Researcher: The target is the rhodanese domain-containing protein of Methylobacterium gnaphalii: MHNTGLLDPSALSERWLVLDARSAENYRLGHWPRAIRVPVTDWETMAKQTNTDLAQDRHWRGSIGALGIDGRRPVAVYDDGRMTEAARVWFILQHFEWLPPSSMAAGPF
The starting antibody Fv, numbered sequentially along each chain, is: VH: EVQLVQSGAEVKKPGDSLKISCKGSGYNITDYFMGWVRQKPGKGLEWMGIILPADSLTRYSPSSLGQVSISVDKSISTAYLQWSSLKASDTAMYYCARYSLQFTEKGYSLFIDYWGQGTLVTVSS VL: QSVLTQPPSVSAAPGQKVTISCSGSNSNIGNYYVSWYQQLPETAPKLLIYENNKRPSGIPDRFSGSKSGTSATLGITGLQTGDEADYYCGTLEYRGPTWVFGTGTKVTVL

Computed backbone of the complex, before any changes:
């Protein structure tokens, strides 16, 4: 996959939510200012379990909302550059209709 | 070279089970979504569903939900479309499709960049 | 269930221009990028246009795309007999990740 949609972090206004889709260890070692870590590995595990699969609307809206994602603010996501974790975030947010059109950007750390 | 190679044509009877396959090569299957598209004889393209192979997250069209199962085996780069009980109305050409998700300066774009050759499924009594 | 509406057929003489419309709504074309697919007789579809107006490598510039409001348009100039095919638009649908195709347009070269 070729990704040419890299955003300049210095150009993001404060209304953007900034999400780090990398590991907890990489987040602790350094992350963008204001970045909130998304636990994508936990999301993958929950999506595979019957009691927390994607049919469990209240559970997922609670988990997503706890990150400060409110369906109104645009979202910038960065990962390790493969864009796999960013695509997972995109899929889940699209599934629950928490991405208004044109309200997500993604790129490598 | 990216290729999507599908399993061969099938002739079945109503009530039969069936699992058809789509093997991706020339790329890492976990880097793209995979979808299935149906085309009934003389009709247009109909989207059936999409899967993210990295963690098997799936989404189905309303007409496909509860009627088919989409799955992936990452270890052999292969996606599947599976019926537990075929109907005569399932007679169609079935295409696998590789979806590219691209993040742009204006948001995001999803489109199909590669197609399999198709698997003809004929269901008749 | 949303559907993207296309004319069933268009035709023109060799060398002329045809346009193919794709009509949708704000739940799809109005807010999302459009792609176009060509299906030659007895073959699988292939990508023709992506991101409204971009051509992948190998697609000649006589194929063009545009979007305005909730409609998208595919243009074919310098029409050739090899362009006889079915053409489909496609895009995301709001309750995603959900996809939708147009009804398809048969191009006939007179």
């Amino acid at each position: 996959m070729h990704n040419t949609g890299l955003l300049d972090p210095s150009a993001l206004s404060e209304r953007w939510l900034v999400l780090d889709a990398r590991s907890a260890e990489n987040y602790r070692l350094g992350h963008w200012p204001r970045a909130i870590r998304v636990p994508v590995t936990d999301w993958e595990t929950m999506a595979k379990q019957t009691n927390t699969d994607l049919a469990q609307d209240r559970h997922w809206r609670g988990s997503i909302g706890a990150l400060g994602i409110d369906g109104r603010r645009p979202v910038a996501v960065y990962d390790d550059g493969r864009m796999t974790e960013a695509a997972r975030v995109w899929f889940i947010l699209q599934h629950f209709e928490w991405l208004p059109p044109s309200s997500m950007a993604a790129g490598p750390f | 070279e990216v290729q999507l190679v599908q399993s061969g044509a099938e002739v079945k009877k109503p009530g039969d089970s069936l699992k058809i396959s789509c093997k991706g090569s020339g790329y890492n299957i976990t880097d793209y979504f995979m979808g299935w598209v149906r085309q009934k004889p003389g009709k247009g393209l109909e989207w059936m569903g999409i899967i993210l192979p990295a963690d098997s997250l799936t989404r189905y069209s309303p007409s496909s939900l509860g009627q088919v199962s989409i799955s992936v085996d990452k270890s052999i780069s292969t996606a599947y479309l599976q019926w537990s009980s075929l109907k005569a109305s399932d007679t169609a050409m079935y295409y696998c499709a590789r979806y590219s998700l691209q993040f742009t300066e204006k948001g995001y774009s999803l489109f199909i960049d590669y197609w399999g050759q198709g698997t003809l499924v004929t269901v008749s009594s | 269930q949303s559907v993207l509406t296309q004319p069933p057929s268009v035709s023109a003489a060799p060398g002329q221009k045809v346009t193919i419309s794709c009509s949708g709504s704000n739940s799809n074309i109005g807010n999302y990028y459009v792609s176009w697919y060509q299906q030659l007789p007895e073959t699988a579809p292939k990508l023709l246009i992506y991101e409204n107006n971009k051509r992948p490598s190998g697609i000649p510039d006589r194929f063009s795309g545009s979007k305005s409001g909730t409609s998208a348009t595919l243009g074919i100039t310098g029409l050739q007999t090899g362009d006889e095919a079915d053409y489909y638009c496609g895009t995301l649908e709001y309750r995603g990740p959900t996809w939708v195709f147009g009804t398809g347009t048969k191009v006939t070269v007179l």

Modeller: Every structure and binding outcome here comes from computation rather than measurement.

Researcher: Could H:F33→V, H:G107→R, L:N31→Y and L:L92→A cost the binder some grip? H: and L: mark its heavy and light chains; target residues are unprefixed. H:F33 packs against A87, W90 and F91, L:N31 against P101 and L:L92 against W90, while H:G107 grazes S102 and M104.

Modeller: Yes, the predicted grip loosens sharply, leaving no reliable pose. Shrinking both side chains that meet W90 may leave its ring poorly covered.

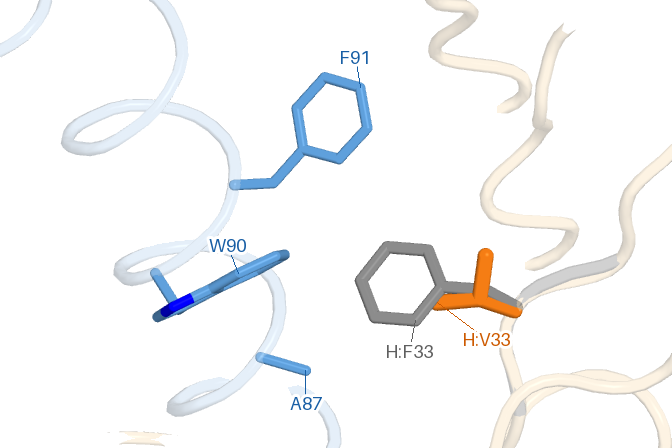
H:F33→V beside target A87, W90 and F91, overlaid on the earlier pose, with old side chains gray, new orange and target residues blue. Here and below, any dashes link polar atoms that lie close in one sampled model; the discussion ignores those that don't recur across predictions.

Researcher: Should H:D31→E, H:L57→W, L:L92→P and L:G96→N keep, gain or lose binding? H:D31 pairs with R82, H:L57 touches L54, F91 and I92, L:L92 touches W90, and L:G96 hydrogen-bonds to H95 backbone to backbone.

Modeller: They are expected to lose a great deal, with no dependable pose. Tryptophan might crowd the leucine's site, but any of the substitutions could be responsible.

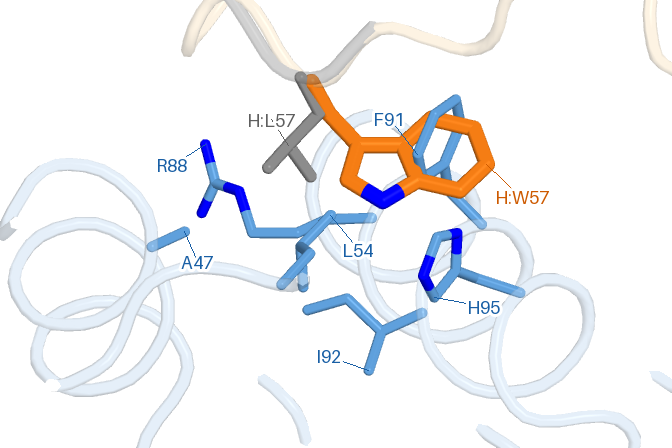
H:L57→W near target L54, F91 and I92, overlaid on the earlier pose.

Researcher: What affinity change is expected from H:S100→L, H:K106→G, H:G107→S and L:L92→G? H:S100 has no stable contact, H:K106 and H:G107 skim S102, and L:L92 meets W90.

Modeller: A large predicted decrease, and the pose is uncertain. Every replacement of L:L92 so far accompanies a loss, suggesting that its packing matters, though it never changes alone.

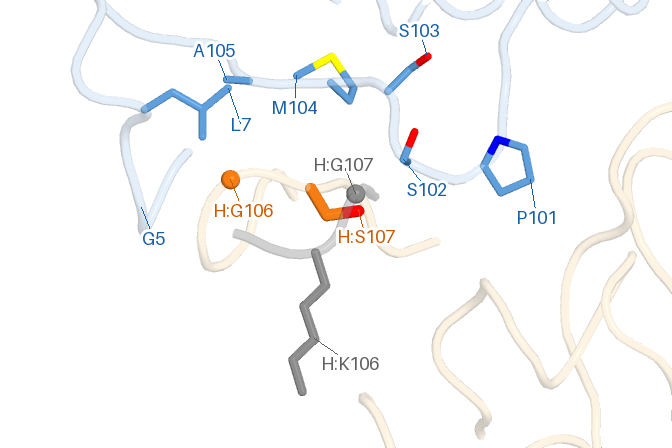
H:G107→S and H:K106→G near target S102, M104 and A105.

Researcher: Could H:D55→S, H:F103→L, L:G96→S and L:P97→V loosen the hold? H:D55 salt-bridges R88, H:F103 lies among M83, A86, W90, M104 and A106, L:G96 bonds to H95, and L:P97 contacts W90, F91 and Q94.

Modeller: Yes, the modelled hold is far weaker, without a trustworthy pose. Serine cannot form the salt bridge, and leucine probably fills less of the hydrophobic site.

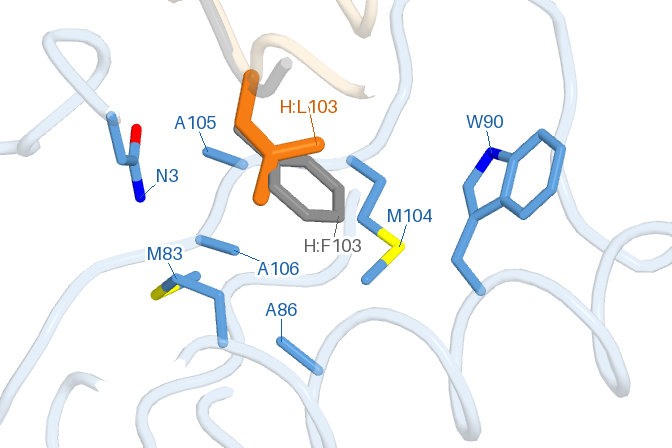
H:F103→L near target M83, W90 and M104, overlaid on the earlier pose.

Researcher: Do H:F33→L and H:A54→I keep, gain or lose binding? H:F33 rests on A87, W90 and F91; H:A54 hardly reaches E44, T84 and R88.

Modeller: They gain predicted binding, and this becomes the working design. H:L33 meets M1 and F91, H:I54 packs against T84 and R88, and H:L52 now reaches A87 and F91, although some light-chain contacts go. Trading bulk between the positions may seat the heavy chain more snugly.

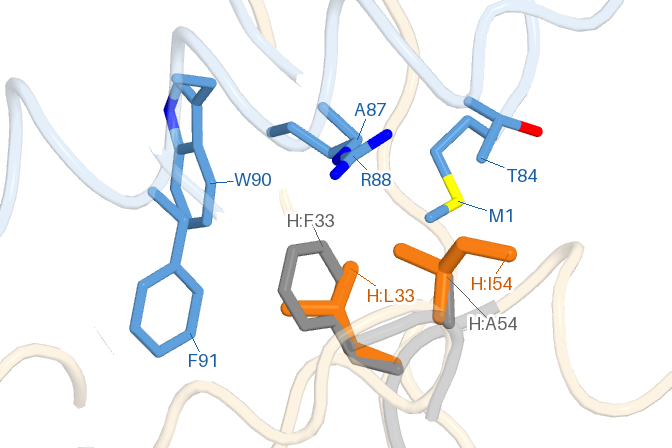
H:F33→L and H:A54→I near target M1, T84, R88 and F91.

Researcher: What is the expected affinity change for H:Y32→S with H:D55→E? H:Y32 packs against and hydrogen-bonds to H2; H:D55 touches E44 and bridges to R88.

Modeller: A steep decrease in the prediction. Serine loses H2 and only brushes M1. Glutamate keeps the salt bridge but sits close to the similarly charged E44. Lost ring packing and repulsion could both contribute.

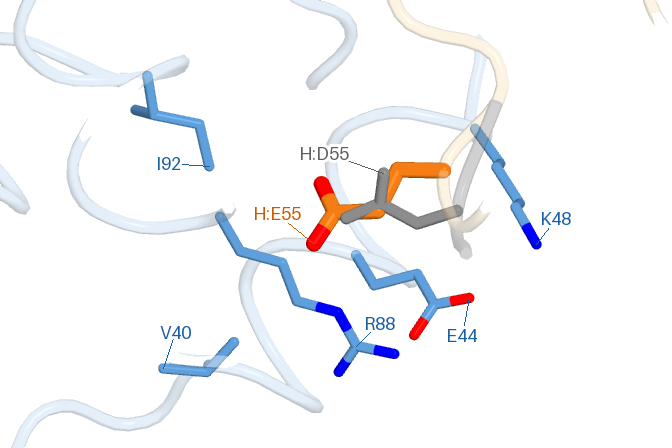
H:D55→E near target E44 and R88.

Researcher: Could H:L57→I, H:K106→Y, L:Y32→W and L:G96→H cost some grip? H:L57 contacts L54, F91 and I92, H:K106 is peripheral, L:Y32 rests on P101, and L:G96's backbone now bonds to E97.

Modeller: Yes, the computed grip slackens greatly. H:I57 reaches A47 but loses L54 and I92, and L:H96 loses the hydrogen bond. H:Y106 stays peripheral, while L:W32 adds P100. Isoleucine's early branching may suit its hydrophobic patch poorly.

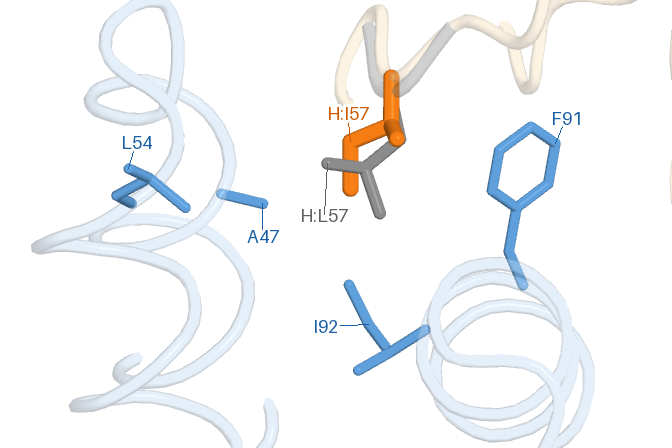
H:L57→I near target A47, L54, F91 and I92.

Researcher: Is binding kept, gained or lost with H:Y32→I, H:R59→H, H:F103→I and H:K106→F? H:Y32 engages H2, H:R59 leans on H95, H:F103 fills its hydrophobic site while bonding to the H2 and T4 backbone, and H:K106 grazes the surface.

Modeller: Much is predicted to be lost. H:H59 hydrogen-bonds to H95 and H:F106 stays marginal, but H:I32 leaves H2, and H:I103 gives up A86, A87, W90 and those backbone bonds. Flat rings probably fit both sites better.

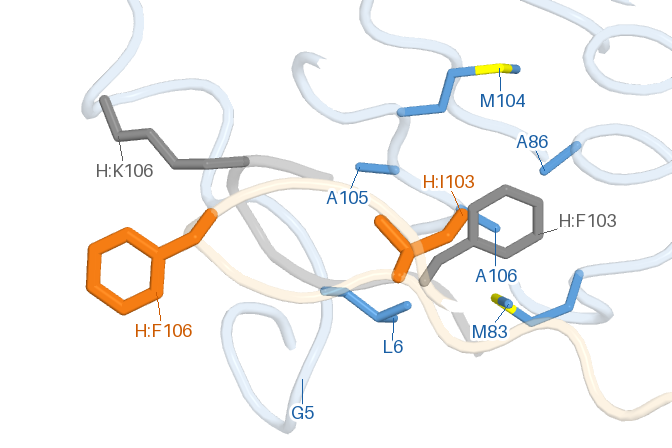
H:F103→I and H:K106→F near target M83, A86 and M104.

Researcher: What should H:Y32→H, H:L57→M, H:E105→A and L:Y94→N do to affinity? H:Y32 engages H2, H:L57 touches L54, F91 and I92, H:E105 skims L6, L7 and A105, and L:Y94 spans E97 and L99 through P101.

Modeller: The prediction is an increase, making this the working design. H:H32 preserves the H2 interactions, H:M57 adds A47 to leucine's contacts, and H:A105 packs against L7. L:N94 retains only E97. Flexible methionine and the removal of a charge beside leucines may help, but neither is tested separately.

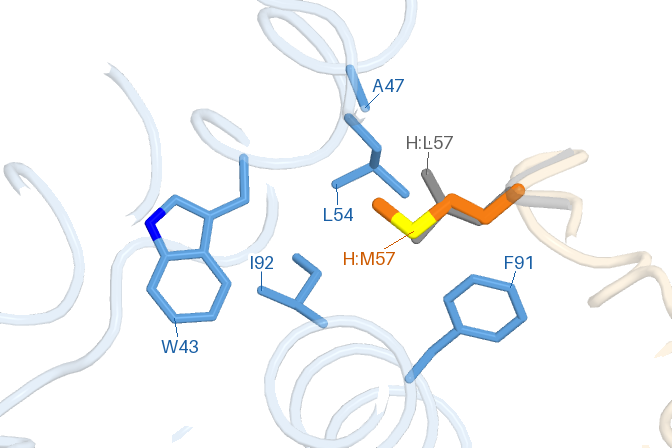
H:L57→M near target A47, L54, F91 and I92.

Researcher: Could H:G107→R and L:Y32→L weaken the grip? H:G107 lightly touches P101, M104 and A105; L:Y32 covers P100 and P101.

Modeller: Yes, the predicted grip loosens. H:R107 gains S102 and a backbone bond to M104, but H:F103 loses M83 and A87, and H:T104 its bond to A106. L:L32 keeps only P101. Arginine may shift the heavy-chain loop, and leucine likely covers prolines less well than a ring.

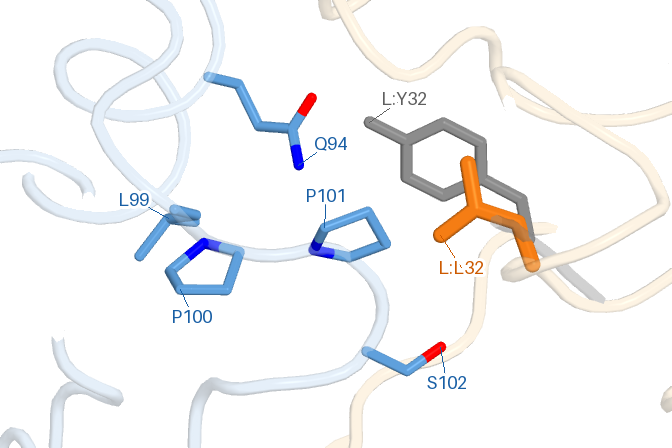
L:Y32→L near target P100 and P101.

Researcher: Would H:D55→R, H:M57→E, H:S100→R and H:Y108→R keep, gain or lose binding? H:D55 pairs with R88, H:M57 occupies its hydrophobic patch, H:S100 grazes H2, and H:Y108 lies against W90, L99 through P101 and M104, hydrogen-bonding to Q94.

Modeller: They are expected to lose heavily, and no credible pose emerges. Arginine facing R88 should repel it, and burying glutamate among hydrophobic residues is usually costly.

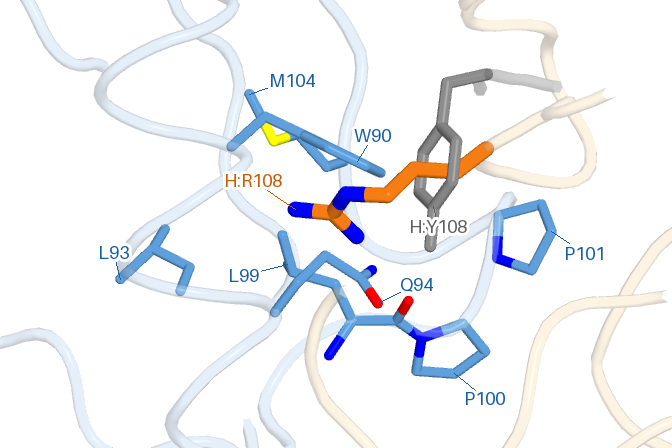
H:Y108→R near target W90, Q94 and M104, overlaid on the earlier pose.

Researcher: What affinity change is expected for H:Y108→R with L:R95→T? Besides its packing, H:Y108 bonds to Q94, L99 and P101. L:R95 salt-bridges D57 and E97, though it lies near R61.

Modeller: A large computed decrease. H:R108 still touches W90, L99 and M104 but loses the prolines and hydrogen bonds, while L:T95 scarcely reaches E97. Losing either tyrosine's network or the charge pairing could explain it.

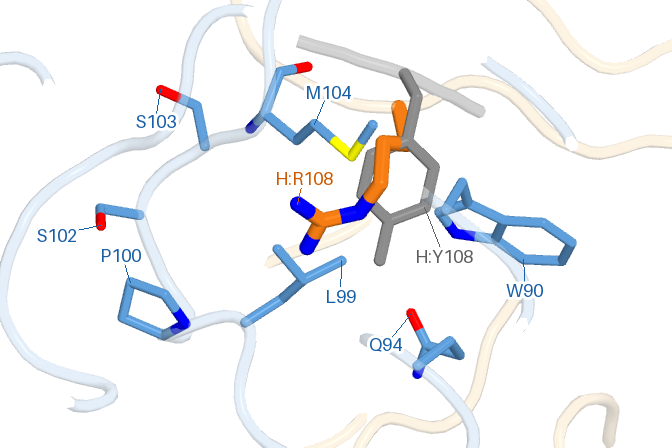
H:Y108→R near target W90, L99 and M104.

Researcher: Could H:I54→L, H:M57→L, H:T104→L and L:P97→F cost any grip? H:I54 touches R88, H:M57 spans A47, L54, F91 and I92, H:T104 bonds to A106's backbone, and L:P97 meets W90, F91 and Q94.

Modeller: Yes, the modelled grip is far looser. H:L54 keeps R88, but H:L57 loses A47 and L54, and H:L104 loses the backbone bond. L:F97 adds H95, yet removing proline may unsettle its loop. Leucine at H:57 served earlier designs, so it is unlikely to explain everything.

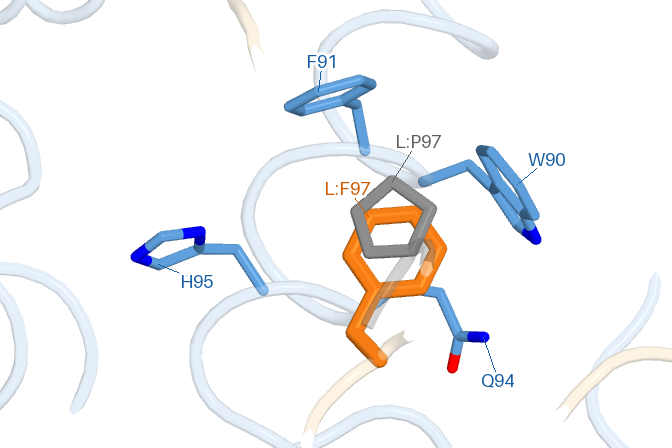
L:P97→F near target W90, F91, Q94 and H95.

Researcher: Is binding kept, gained or lost with H:F103→Y, H:Y108→T, H:L110→I and L:G96→L? H:F103, H:Y108 and H:L110 all press on W90, and L:G96 bonds to the backbone of Q94 and H95.

Modeller: A severe loss is predicted, with no reliable pose. The added hydroxyl may not suit H:F103's nonpolar site, and threonine cannot match H:Y108's reach, though the causes remain entangled.

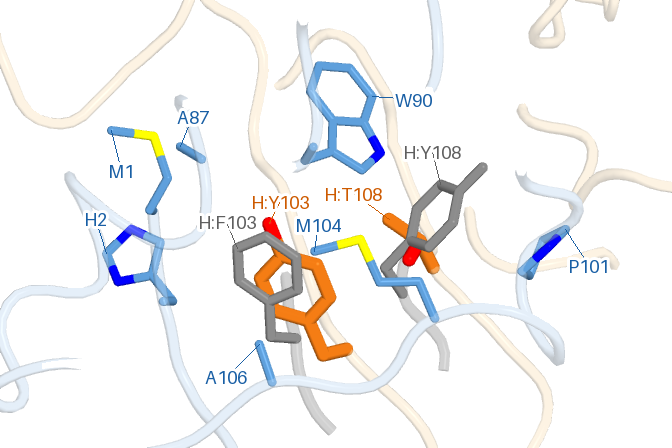
H:F103→Y and H:Y108→T near target W90, P101 and M104, overlaid on the earlier pose.

Researcher: Which design is best overall?

Modeller: The working design from round nine, predicted to bind far better than the start, with a confident interface. It carries H:Y32→H, H:F33→L, H:A54→I, H:L57→M, H:E105→A and L:Y94→N: VH: EVQLVQSGAEVKKPGDSLKISCKGSGYNITDHLMGWVRQKPGKGLEWMGIILPIDSMTRYSPSSLGQVSISVDKSISTAYLQWSSLKASDTAMYYCARYSLQFTAKGYSLFIDYWGQGTLVTVSS VL: QSVLTQPPSVSAAPGQKVTISCSGSNSNIGNYYVSWYQQLPETAPKLLIYENNKRPSGIPDRFSGSKSGTSATLGITGLQTGDEADYYCGTLENRGPTWVFGTGTKVTVL

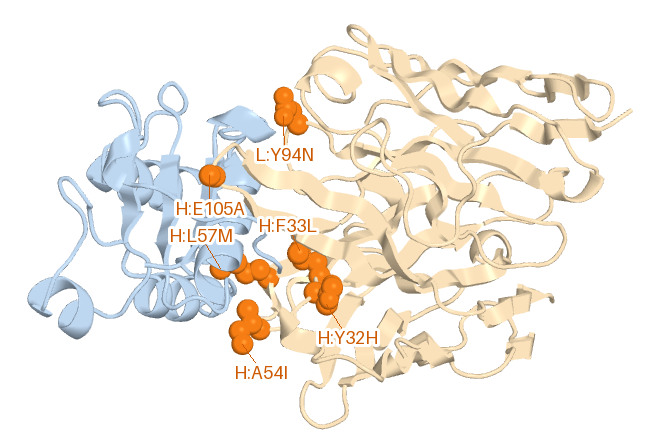
The final complex, with the target pale blue, the binder pale orange and side chains differing from the start as orange spheres.

Researcher: What does this target want from a binder?

Modeller: The predictions favor hydrophobic cover around W90 and F91: phenylalanine at H:103, tyrosine at H:108, leucine at H:33 paired with isoleucine at H:54, and flexible methionine at H:57. Around that core, they favor a hydrogen-bonding ring at H:32 for H2, an aromatic at L:32 over the prolines, aspartate at H:55 for R88, and arginine at L:95 for D57 and E97. Small residues at H:105 and H:107 fit the best design, as do L:L92, L:G96 and L:P97.

Avoid shrinking the central aromatics H:F103 and H:Y108, putting charge into hydrophobic patches, and disturbing loops that bond to the target's backbone. Because the substitutions all come in groups, each preference remains an inference.